A surface crowded with both acidic and basic side chains poses an awkward problem for a binder. Charges must be matched at close range, every buried polar group needs a partner to replace the water it loses, and nonpolar footholds are scattered. The site studied here, on a bacterial glycosyltransferase family 2 protein, was such a surface, and the binder was an antibody Fv. Every structure and binding effect described below was predicted by computation, not measured.

Target sequence: MKENTLVSIIVPVYNAERFLSRCIESILYQTYTNFELLLVDDGSTDESGRICDEYSLKDARIKVYHKPNGGVSSARNYGLLKIGGGI

Starting design: VH: QVQLVESGGGVVQPGRSLRLSCAASGFTFSDYLMHWVRQAPGKGLEWVALITSSGRLKYYSDSVKGRFTISRDNSKNTLYLQLKSLRPDDTAVYYCVGSDPSRYRHALTHWGQGTLVTVSS VL: DIQMTQSPSSLSASIGDRVTITCRASRHVGNALNWYQHKPGRAPKLLIYEASKLHAGVPSRFSGSGSGTDFTFTISSLQPEDFATYYCQQLWNGKLAFGGGTKVDIK

The two are predicted to dock like this:
Amino acid sequence: MKENTLVSIIVPVYNAERFLSRCIESILYQTYTNFELLLVDDGSTDESGRICDEYSLKDARIKVYHKPNGGVSSARNYGLLKIGGGI
Amino acid sequence: QVQLVESGGGVVQPGRSLRLSCAASGFTFSDYLMHWVRQAPGKGLEWVALITSSGRLKYYSDSVKGRFTISRDNSKNTLYLQLKSLRPDDTAVYYCVGSDPSRYRHALTHWGQGTLVTVSS
Amino acid sequence: DIQMTQSPSSLSASIGDRVTITCRASRHVGNALNWYQHKPGRAPKLLIYEASKLHAGVPSRFSGSGSGTDFTFTISSLQPEDFATYYCQQLWNGKLAFGGGTKVDIK
Repeated sequence: MKENTLVSIIVPVYNAERFLSRCIESILYQTYTNFELLLVDDGSTDESGRICDEYSLKDARIKVYHKPNGGVSSARNYGLLKIGGGI
Repeated sequence: QVQLVESGGGVVQPGRSLRLSCAASGFTFSDYLMHWVRQAPGKGLEWVALITSSGRLKYYSDSVKGRFTISRDNSKNTLYLQLKSLRPDDTAVYYCVGSDPSRYRHALTHWGQGTLVTVSS
Repeated sequence: DIQMTQSPSSLSASIGDRVTITCRASRHVGNALNWYQHKPGRAPKLLIYEASKLHAGVPSRFSGSGSGTDFTFTISSLQPEDFATYYCQQLWNGKLAFGGGTKVDIK
């Protein structure tokens, strides 16, 4: 088991202002800590984009990308191109 | 073409106040997080403060909290630092610094040449 | 708050030498660690971001590695223009922290 391996977690985000903070917090407080969290904001029109940005200032492991709306598959594929982890 | 030009440094007595300004050009200032970073003579780099692109959130190092205020005016492409209750250990070159969270995350990509603040009696 | 322990604080090296600098964070930061070069009388310059990615225009003799808490910065073959002070940096809870710096002097 590679406990030092960087794990990349991709979370597509679209108009999720009501749930986003709880989702992010659940990931941040897991027992495995060597990860990057890629929040891919898929052109949200609510507060989701701002929530993402504020979390990136709280925790250096969080990366935020904003893109025009293209759907969950587009956001996931965008995140896969940005992976820096060894998964 | 990117420029950050600091001004307002000088020699000042302990306990006094000073205001630093930073004029930005050559990039979209309102998209950038802005910082002040300082270096005391013979010492390393020390981060001082940051302000978010909208100006809504401000963060300070413990060494300056309660004494310094960071602010920005996006209509004038200008960053400010108000320094109050200055001490001799605030003597440093102060750099205006920018980061683009959408491209390099919080890496400090844009630096001015600095302005010297000397606090001595 | 995060403490950054950078070592060594100084070193002497000859042109052509391999130079290695380390940085340890007091908390896990994933790959969110950056490296800067600073020469007297000039502004600091970003070299490496996200632990291992070269900033535009940075020569390939500069490299970085690591994740989590332990990071390494390497100059594979030291050049005359590389004599400078080097800093690691990260951000946590809205606050940035620099390592103490490593001064690289000519031997």

HC and LC mark the antibody's heavy and light chains, each numbered sequentially rather than by an antibody scheme. Residues without either label belong to the target.

In the starting model, the antibody covered a helix carrying Arg50, Glu54 and Leu57, the following loop around Ala60, and neighboring strands bearing Glu36 and Lys63. Each round was built on the working design, meaning the best so far, and compared with it.

## Round 1: HC position 106

HC H106Y was predicted to be neutral. In CDR-H3, the histidine had hydrogen-bonded to Ser56, whereas the larger tyrosine rested against Ala60. A polar contact was apparently traded for a nonpolar one of similar worth, and the working design kept histidine.

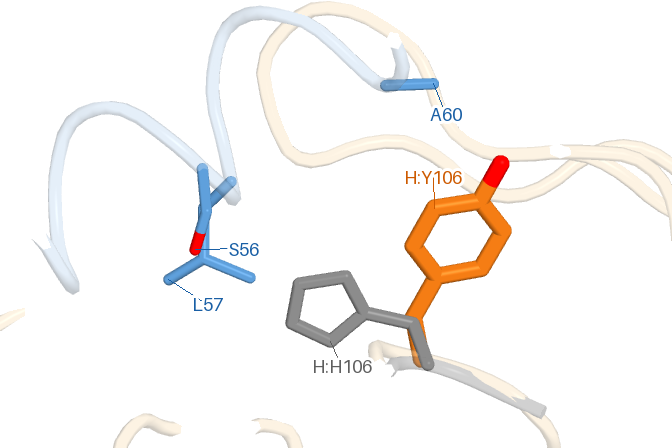
HC H106Y near Ser56, Leu57 and Ala60, with the old side chain gray, the new one orange and target residues blue. These views use one predicted model apiece and draw its polar contacts as dashes; the text follows the consensus of the predictions, so the two can differ.

## Round 2: LC positions 30 and 32

LC G30L/A32Y underperformed in silico and was dropped. In CDR-L1, LC Gly30 had grazed Leu6, Asn34, Phe35 and Arg61, while LC Ala32 lay against Ala60. The variant could not be placed reliably on the target. Two large side chains may have crowded a close-fitting loop, but neither can be blamed individually.

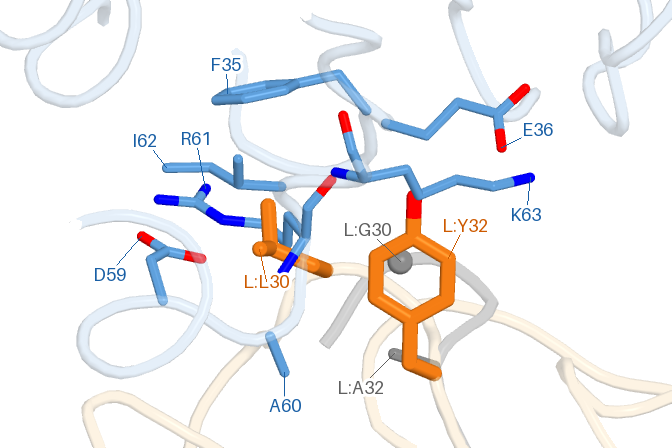
LC G30L/A32Y laid onto the earlier design's pose, near Phe35, Glu36 and the stretch from Asp59 to Lys63.

## Round 3: HC position 103

HC R103G was predicted to strengthen binding greatly and became the working design. Neither residue held a steady target contact, so direct interactions did not explain the gain. Glycine may have let CDR-H3 adopt a more suitable shape, or removing a positive charge may have eased the approach to a surface containing Lys63.

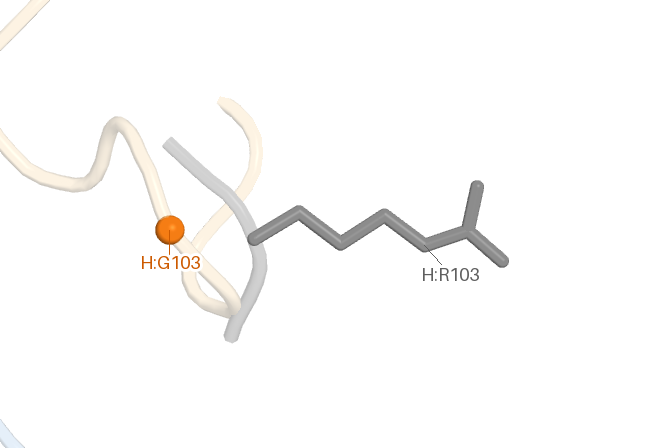
HC R103G, with no target residue close enough to be drawn.

## Round 4: LC position 91

LC L91S was predicted to be severely deleterious and was not kept. The CDR-L3 leucine had pressed against Leu57, and with serine the complex had no dependable modelled arrangement. A short, polar side chain probably could not cover this exposed hydrophobic spot on the helix.

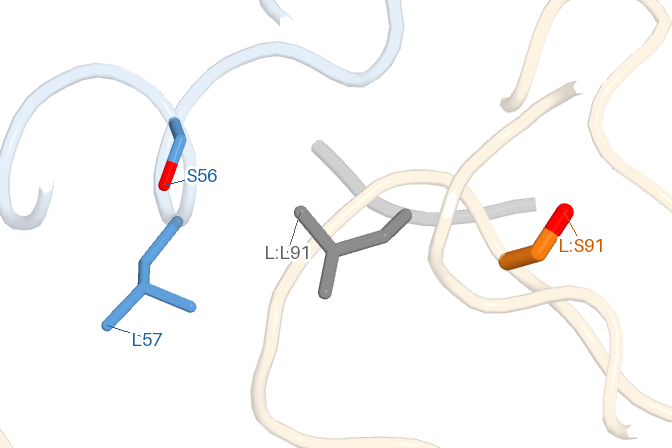
LC L91S beside Ser56 and Leu57.

## Round 5: LC position 94

LC G94E was expected to leave affinity about the same, so glycine stayed. Glutamate preserved the backbone hydrogen bond to Leu57, leaned on that residue and formed a salt bridge with Lys58. Elsewhere, LC Ser67 gained a hydrogen bond to the Asn4 backbone. The cost of dehydrating a charge and giving up glycine's flexibility may have cancelled these additions.

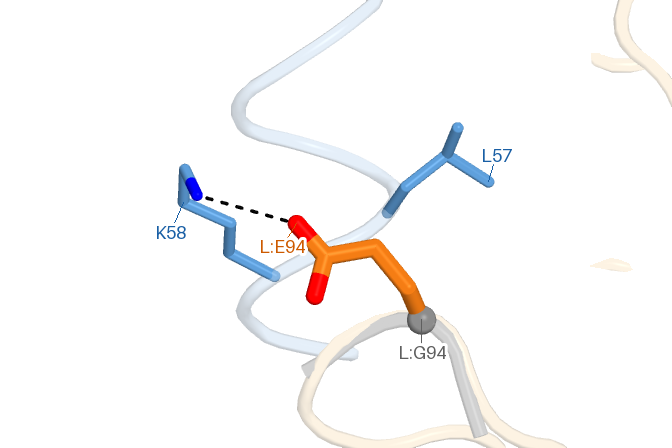
LC G94E beside Leu57 and Lys58.

## Round 6: LC position 91

LC L91F was predicted to be harmless but no improvement, and leucine remained. Phenylalanine maintained the contact with Leu57 and extended to Asp59 and Ala60, while LC Val29 also met Ala60. Together with the serine result, this suggested that the position needed hydrophobic bulk, with little reward for exceeding leucine's size.

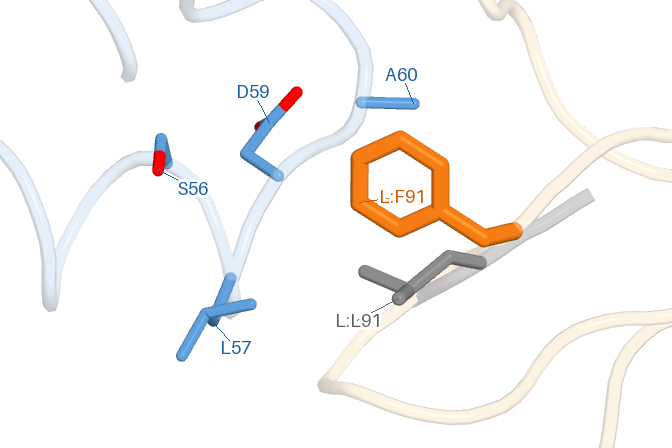
LC L91F among Ser56, Leu57, Asp59 and Ala60.

## Round 7: HC position 57 and LC position 30

HC L57D/LC G30Q was expected to reduce affinity and was set aside. HC Leu57, in CDR-H2, had rested on Glu54; aspartate paired with Arg50 but also put a negative charge near Glu54. LC Gln30 hydrogen-bonded to the Phe35 backbone and touched Arg61.

The antibody shifted, and despite new contacts, including a salt bridge from HC Arg56 to Glu47, it lost the working design's bridges from HC Arg56 to Glu54 and HC Arg105 to Asp53. That rearrangement may have outweighed the gains, though the two mutations' effects could not be separated.

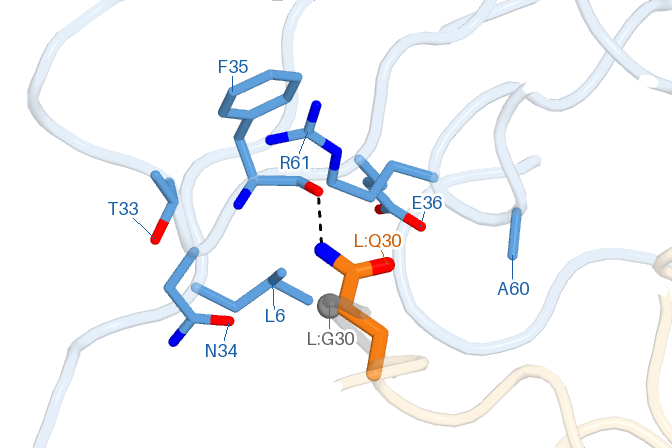
LC G30Q near Leu6, Thr33 through Glu36, Ala60 and Arg61.

## Round 8: LC position 94

LC G94L was predicted to weaken binding, and glycine was retained. Leucine kept the backbone bond to Leu57 and lay against Leu57 and Lys58, but neighboring LC Asn93 lost its own backbone bond to Leu57. Since glutamate had been tolerated, a side chain as such was not the problem. Leucine's branched shape may have disturbed the backbone pairing, with no salt bridge to compensate.

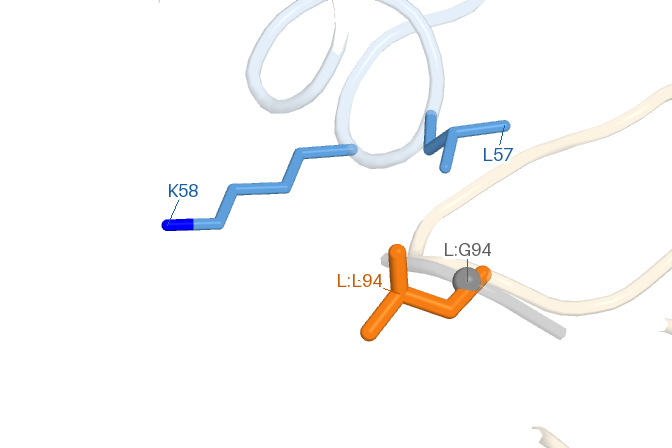
LC G94L beside Leu57 and Lys58.

## Round 9: LC position 28

LC H28N made no appreciable difference in silico and was not adopted. Histidine had touched Thr33, and asparagine touched both Thr33 and Asn34, while HC Leu33 slipped away from Leu57. Either polar side chain seemed adequate against this polar loop.

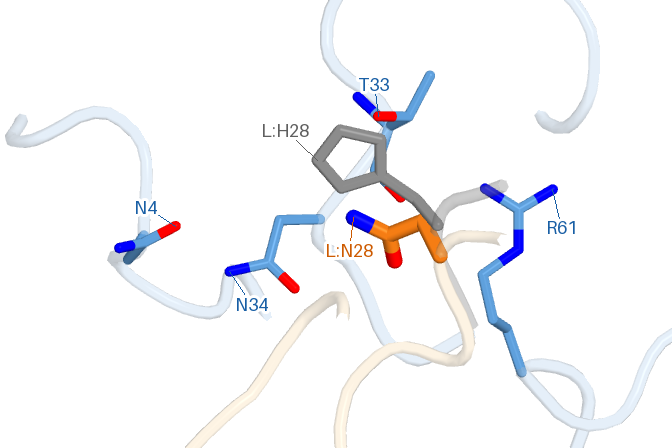
LC H28N near Asn4, Thr33, Asn34 and Arg61.

## Round 10: HC position 57

HC L57Y was predicted to be harmful, leaving leucine in place. Tyrosine still lay against Glu54 and added a hydrogen bond to it, but the salt bridge between HC Arg56 and Glu54 disappeared. The new bond may have displaced a more valuable one. Both variants that replaced this leucine lost the same bridge.

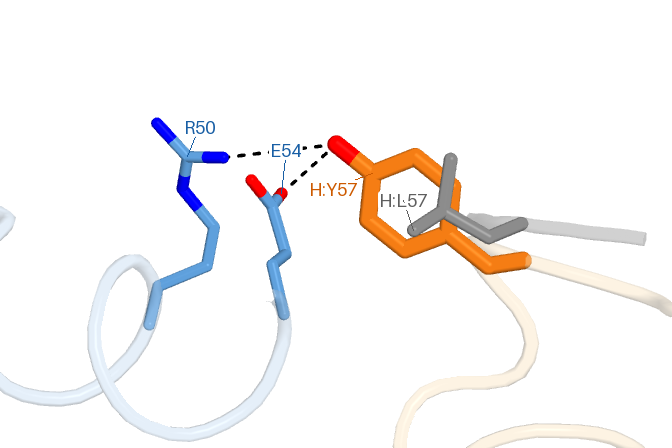
HC L57Y beside Arg50 and Glu54.

## Round 11: HC position 59 and LC position 30

HC Y59L/LC G30R underperformed badly in silico and was discarded. At HC position 59, leucine only brushed Leu57, as tyrosine had. LC Arg30 found no steady partner where glycine had sat near Arg61. The antibody moved, breaking the HC Arg56 bridge to Glu54 and pulling LC His28 off Thr33 and LC Asn31 off Leu6. Crowding or repulsion near Arg61 was plausible, but the HC mutation could also have contributed.

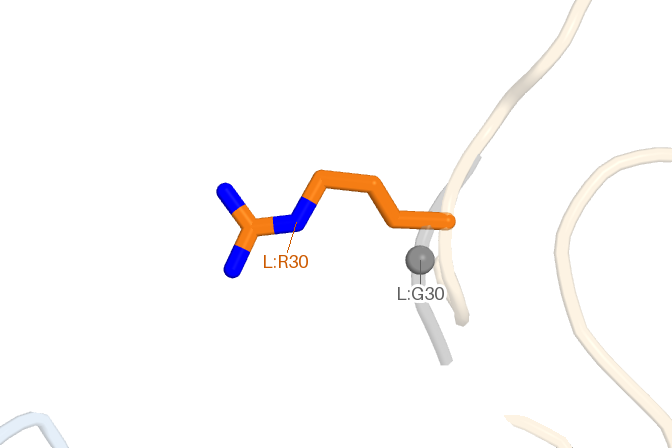
LC G30R, with the old binder laid onto the new pose and no target residue close enough to be drawn.

## Round 12: LC position 92

LC W92N was predicted to be beneficial and joined the working design. Tryptophan had lain against Asp59, whereas asparagine touched Ala60 and hydrogen-bonded to its backbone. LC Val29 also reached Ala60, although HC Leu33 lost its close contact with Leu57. A small amide probably suited the loop's exposed backbone better than a large ring beside an acidic residue.

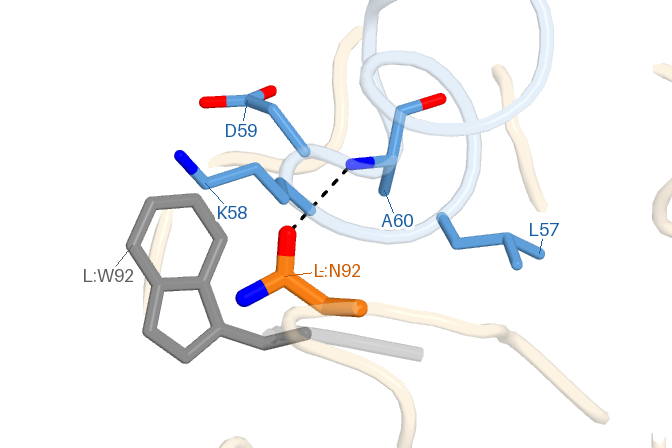
LC W92N beside Leu57, Lys58, Asp59 and Ala60.

## Round 13: HC position 53

HC S53K was predicted to be deleterious and was not carried forward. Serine had no steady contact, while lysine formed a salt bridge with Asp53. However, HC Arg105 lost its bridge to that same aspartate, HC Tyr104 left Lys63, and HC His106 left Ala60. Lysine seemed to compete for an occupied partner, and new CDR-H3 bonds to the Ala60 and Val64 backbone apparently did not make up for it.

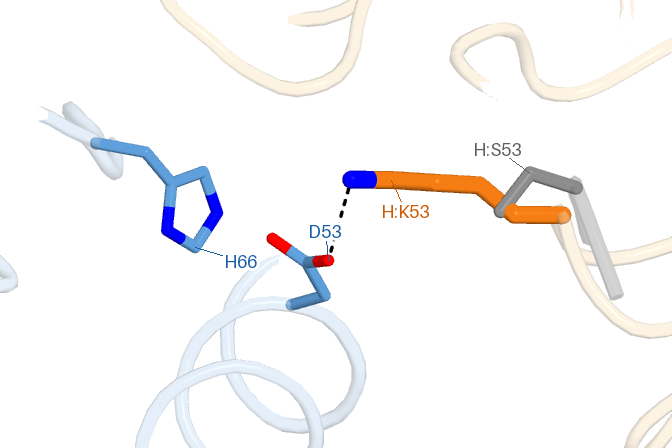
HC S53K near Asp53 and His66.

## Round 14: HC position 33

HC L33S was expected to reduce affinity sharply, so leucine stayed. This CDR-H1 residue had only skimmed Leu57 in the working design, and serine made no steady contact. HC Tyr59 moved against Leu57, but HC Tyr104 and HC His106 lost their contacts with Lys63 and Ala60. The leucine may therefore have supported CDR-H3 as well as helping to cover Leu57.

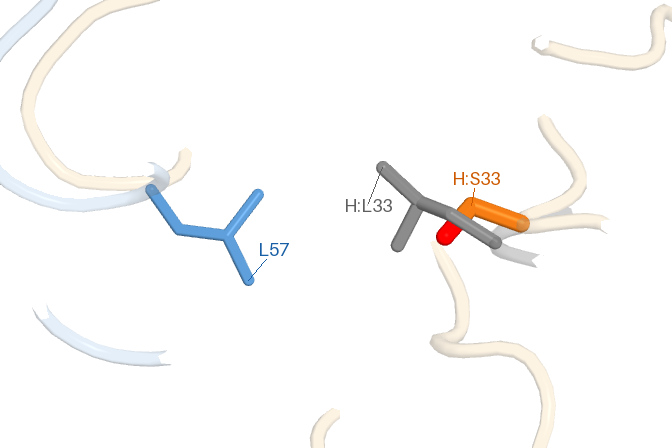
HC L33S near Leu57.

## Round 15: LC position 53

LC K53N was predicted to weaken binding greatly and was rejected. The CDR-L2 lysine had hydrogen-bonded to the Lys82 backbone and rested on Gly85, at the end of a helix, where exposed carbonyls generally welcome a positive charge. The shorter, neutral asparagine made no steady contact. HC Arg105 also lost Asp53, HC His106 lost Ala60 and LC Asn31 lost Glu36, suggesting that the lysine steadied the wider interface.

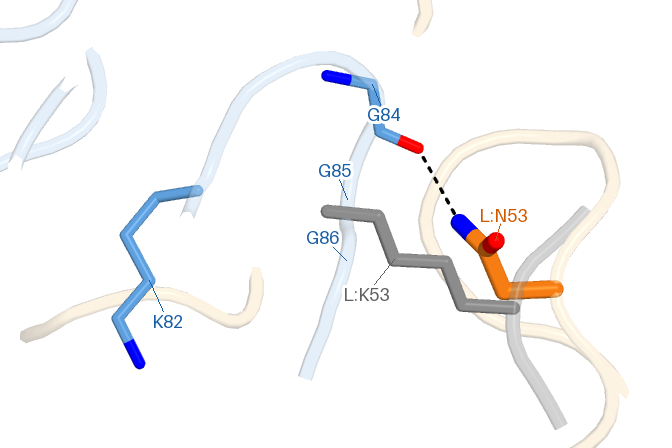
LC K53N near Lys82, Gly84, Gly85 and Gly86.

## Round 16: LC position 50

LC E50T was predicted to be very harmful, and glutamate was kept. It had lain along Lys63 and formed a salt bridge with it, despite the nearby negative charge of Glu36. Threonine hardly reached the lysine. The ion pair was apparently worth much more than any relief from repulsion.

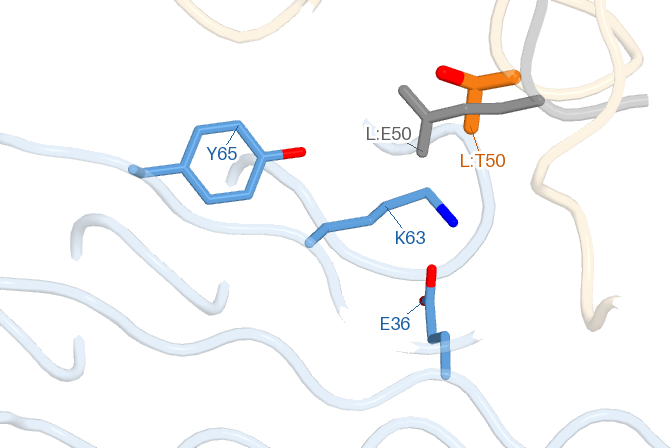
LC E50T near Glu36, Lys63 and Tyr65.

## Round 17: HC position 32 and LC position 55

HC Y32D/LC H55E outperformed the working design in silico and replaced it. Neither position contacted the target steadily before or after, though HC Leu33 regained Leu57 and HC Arg56 settled against Glu54. The added negative charges may have acted through longer-range electrostatics or loop positioning. The contacts left the cause unclear, and neither mutation was tested alone.

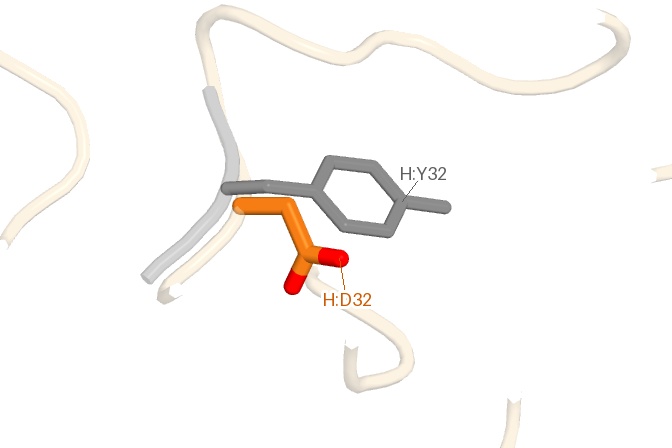
HC Y32D, with no target residue close enough to be drawn.

## Round 18: HC position 103

HC G103R was expected to reduce affinity, and glycine remained. Glycine had lightly touched Val64 and Tyr65, whereas the restored arginine found no steady partner. The reversal agreed with round 3 in a changed background, though it did not distinguish an effect of charge from one of loop shape.

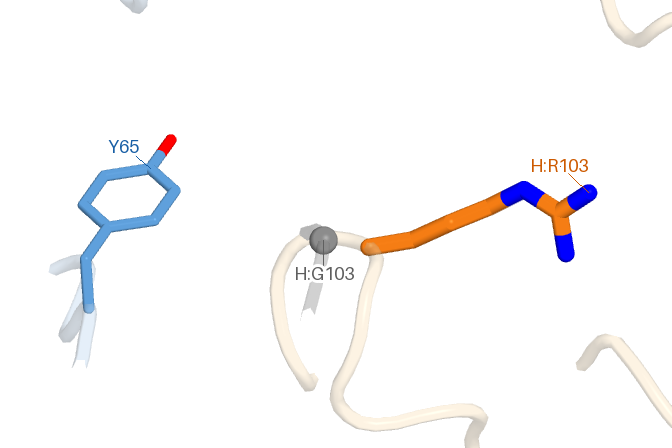
HC G103R near Tyr65.

## What the predictions favored

The best design came from round 17 and carried HC Y32D/R103G and LC H55E/W92N. It was predicted to bind far more strongly than the starting antibody, with a confidently modelled interface.

Final design: VH: QVQLVESGGGVVQPGRSLRLSCAASGFTFSDDLMHWVRQAPGKGLEWVALITSSGRLKYYSDSVKGRFTISRDNSKNTLYLQLKSLRPDDTAVYYCVGSDPSGYRHALTHWGQGTLVTVSS VL: DIQMTQSPSSLSASIGDRVTITCRASRHVGNALNWYQHKPGRAPKLLIYEASKLEAGVPSRFSGSGSGTDFTFTISSLQPEDFATYYCQQLNNGKLAFGGGTKVDIK

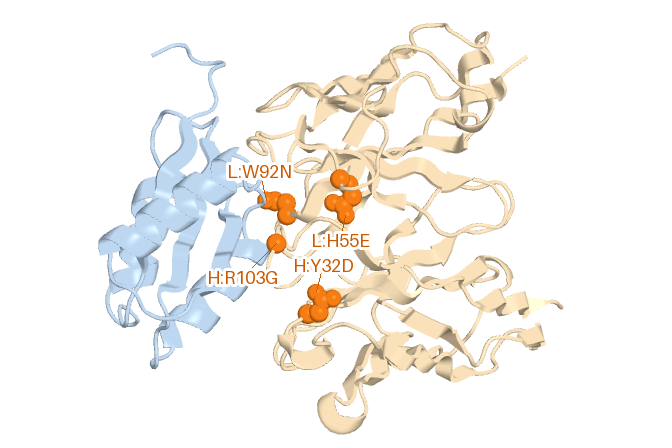
The whole final complex, with the target pale blue, the binder pale orange and side chains that differ from the start shown as orange spheres.

The predictions favored hydrophobic cover for Leu57, from leucine or phenylalanine at LC position 91 and leucine at HC position 33. The adjoining target loop was best met through its backbone, with LC Asn92 bonding to Ala60, and the main chain of LC Asn93 and LC Gly94 pairing with Leu57 and Lys58.

Around this center, the models preferred long charged side chains with specific partners: LC Glu50 for Lys63 and LC Lys53 for the Lys82 backbone. The salt bridges from HC Arg56 to Glu54 and HC Arg105 to Asp53 also appeared worth preserving, since several underperforming variants lost one or both. Away from steady contacts, the predictions favored glycine at HC position 103 and, as a pair, acidic residues at HC position 32 and LC position 55.

The changes to avoid, on these predictions, were shrinking the leucines around Leu57 to serine, replacing LC Glu50 or LC Lys53 with short neutral residues, and adding side chains that disrupted existing bonds, as seen with lysine at HC position 53, tyrosine at HC position 57 and leucine at LC position 94. Enlarging LC Gly30 also looked risky, although it was only tested alongside other mutations. In these models, a new contact had to be weighed against whatever it displaced.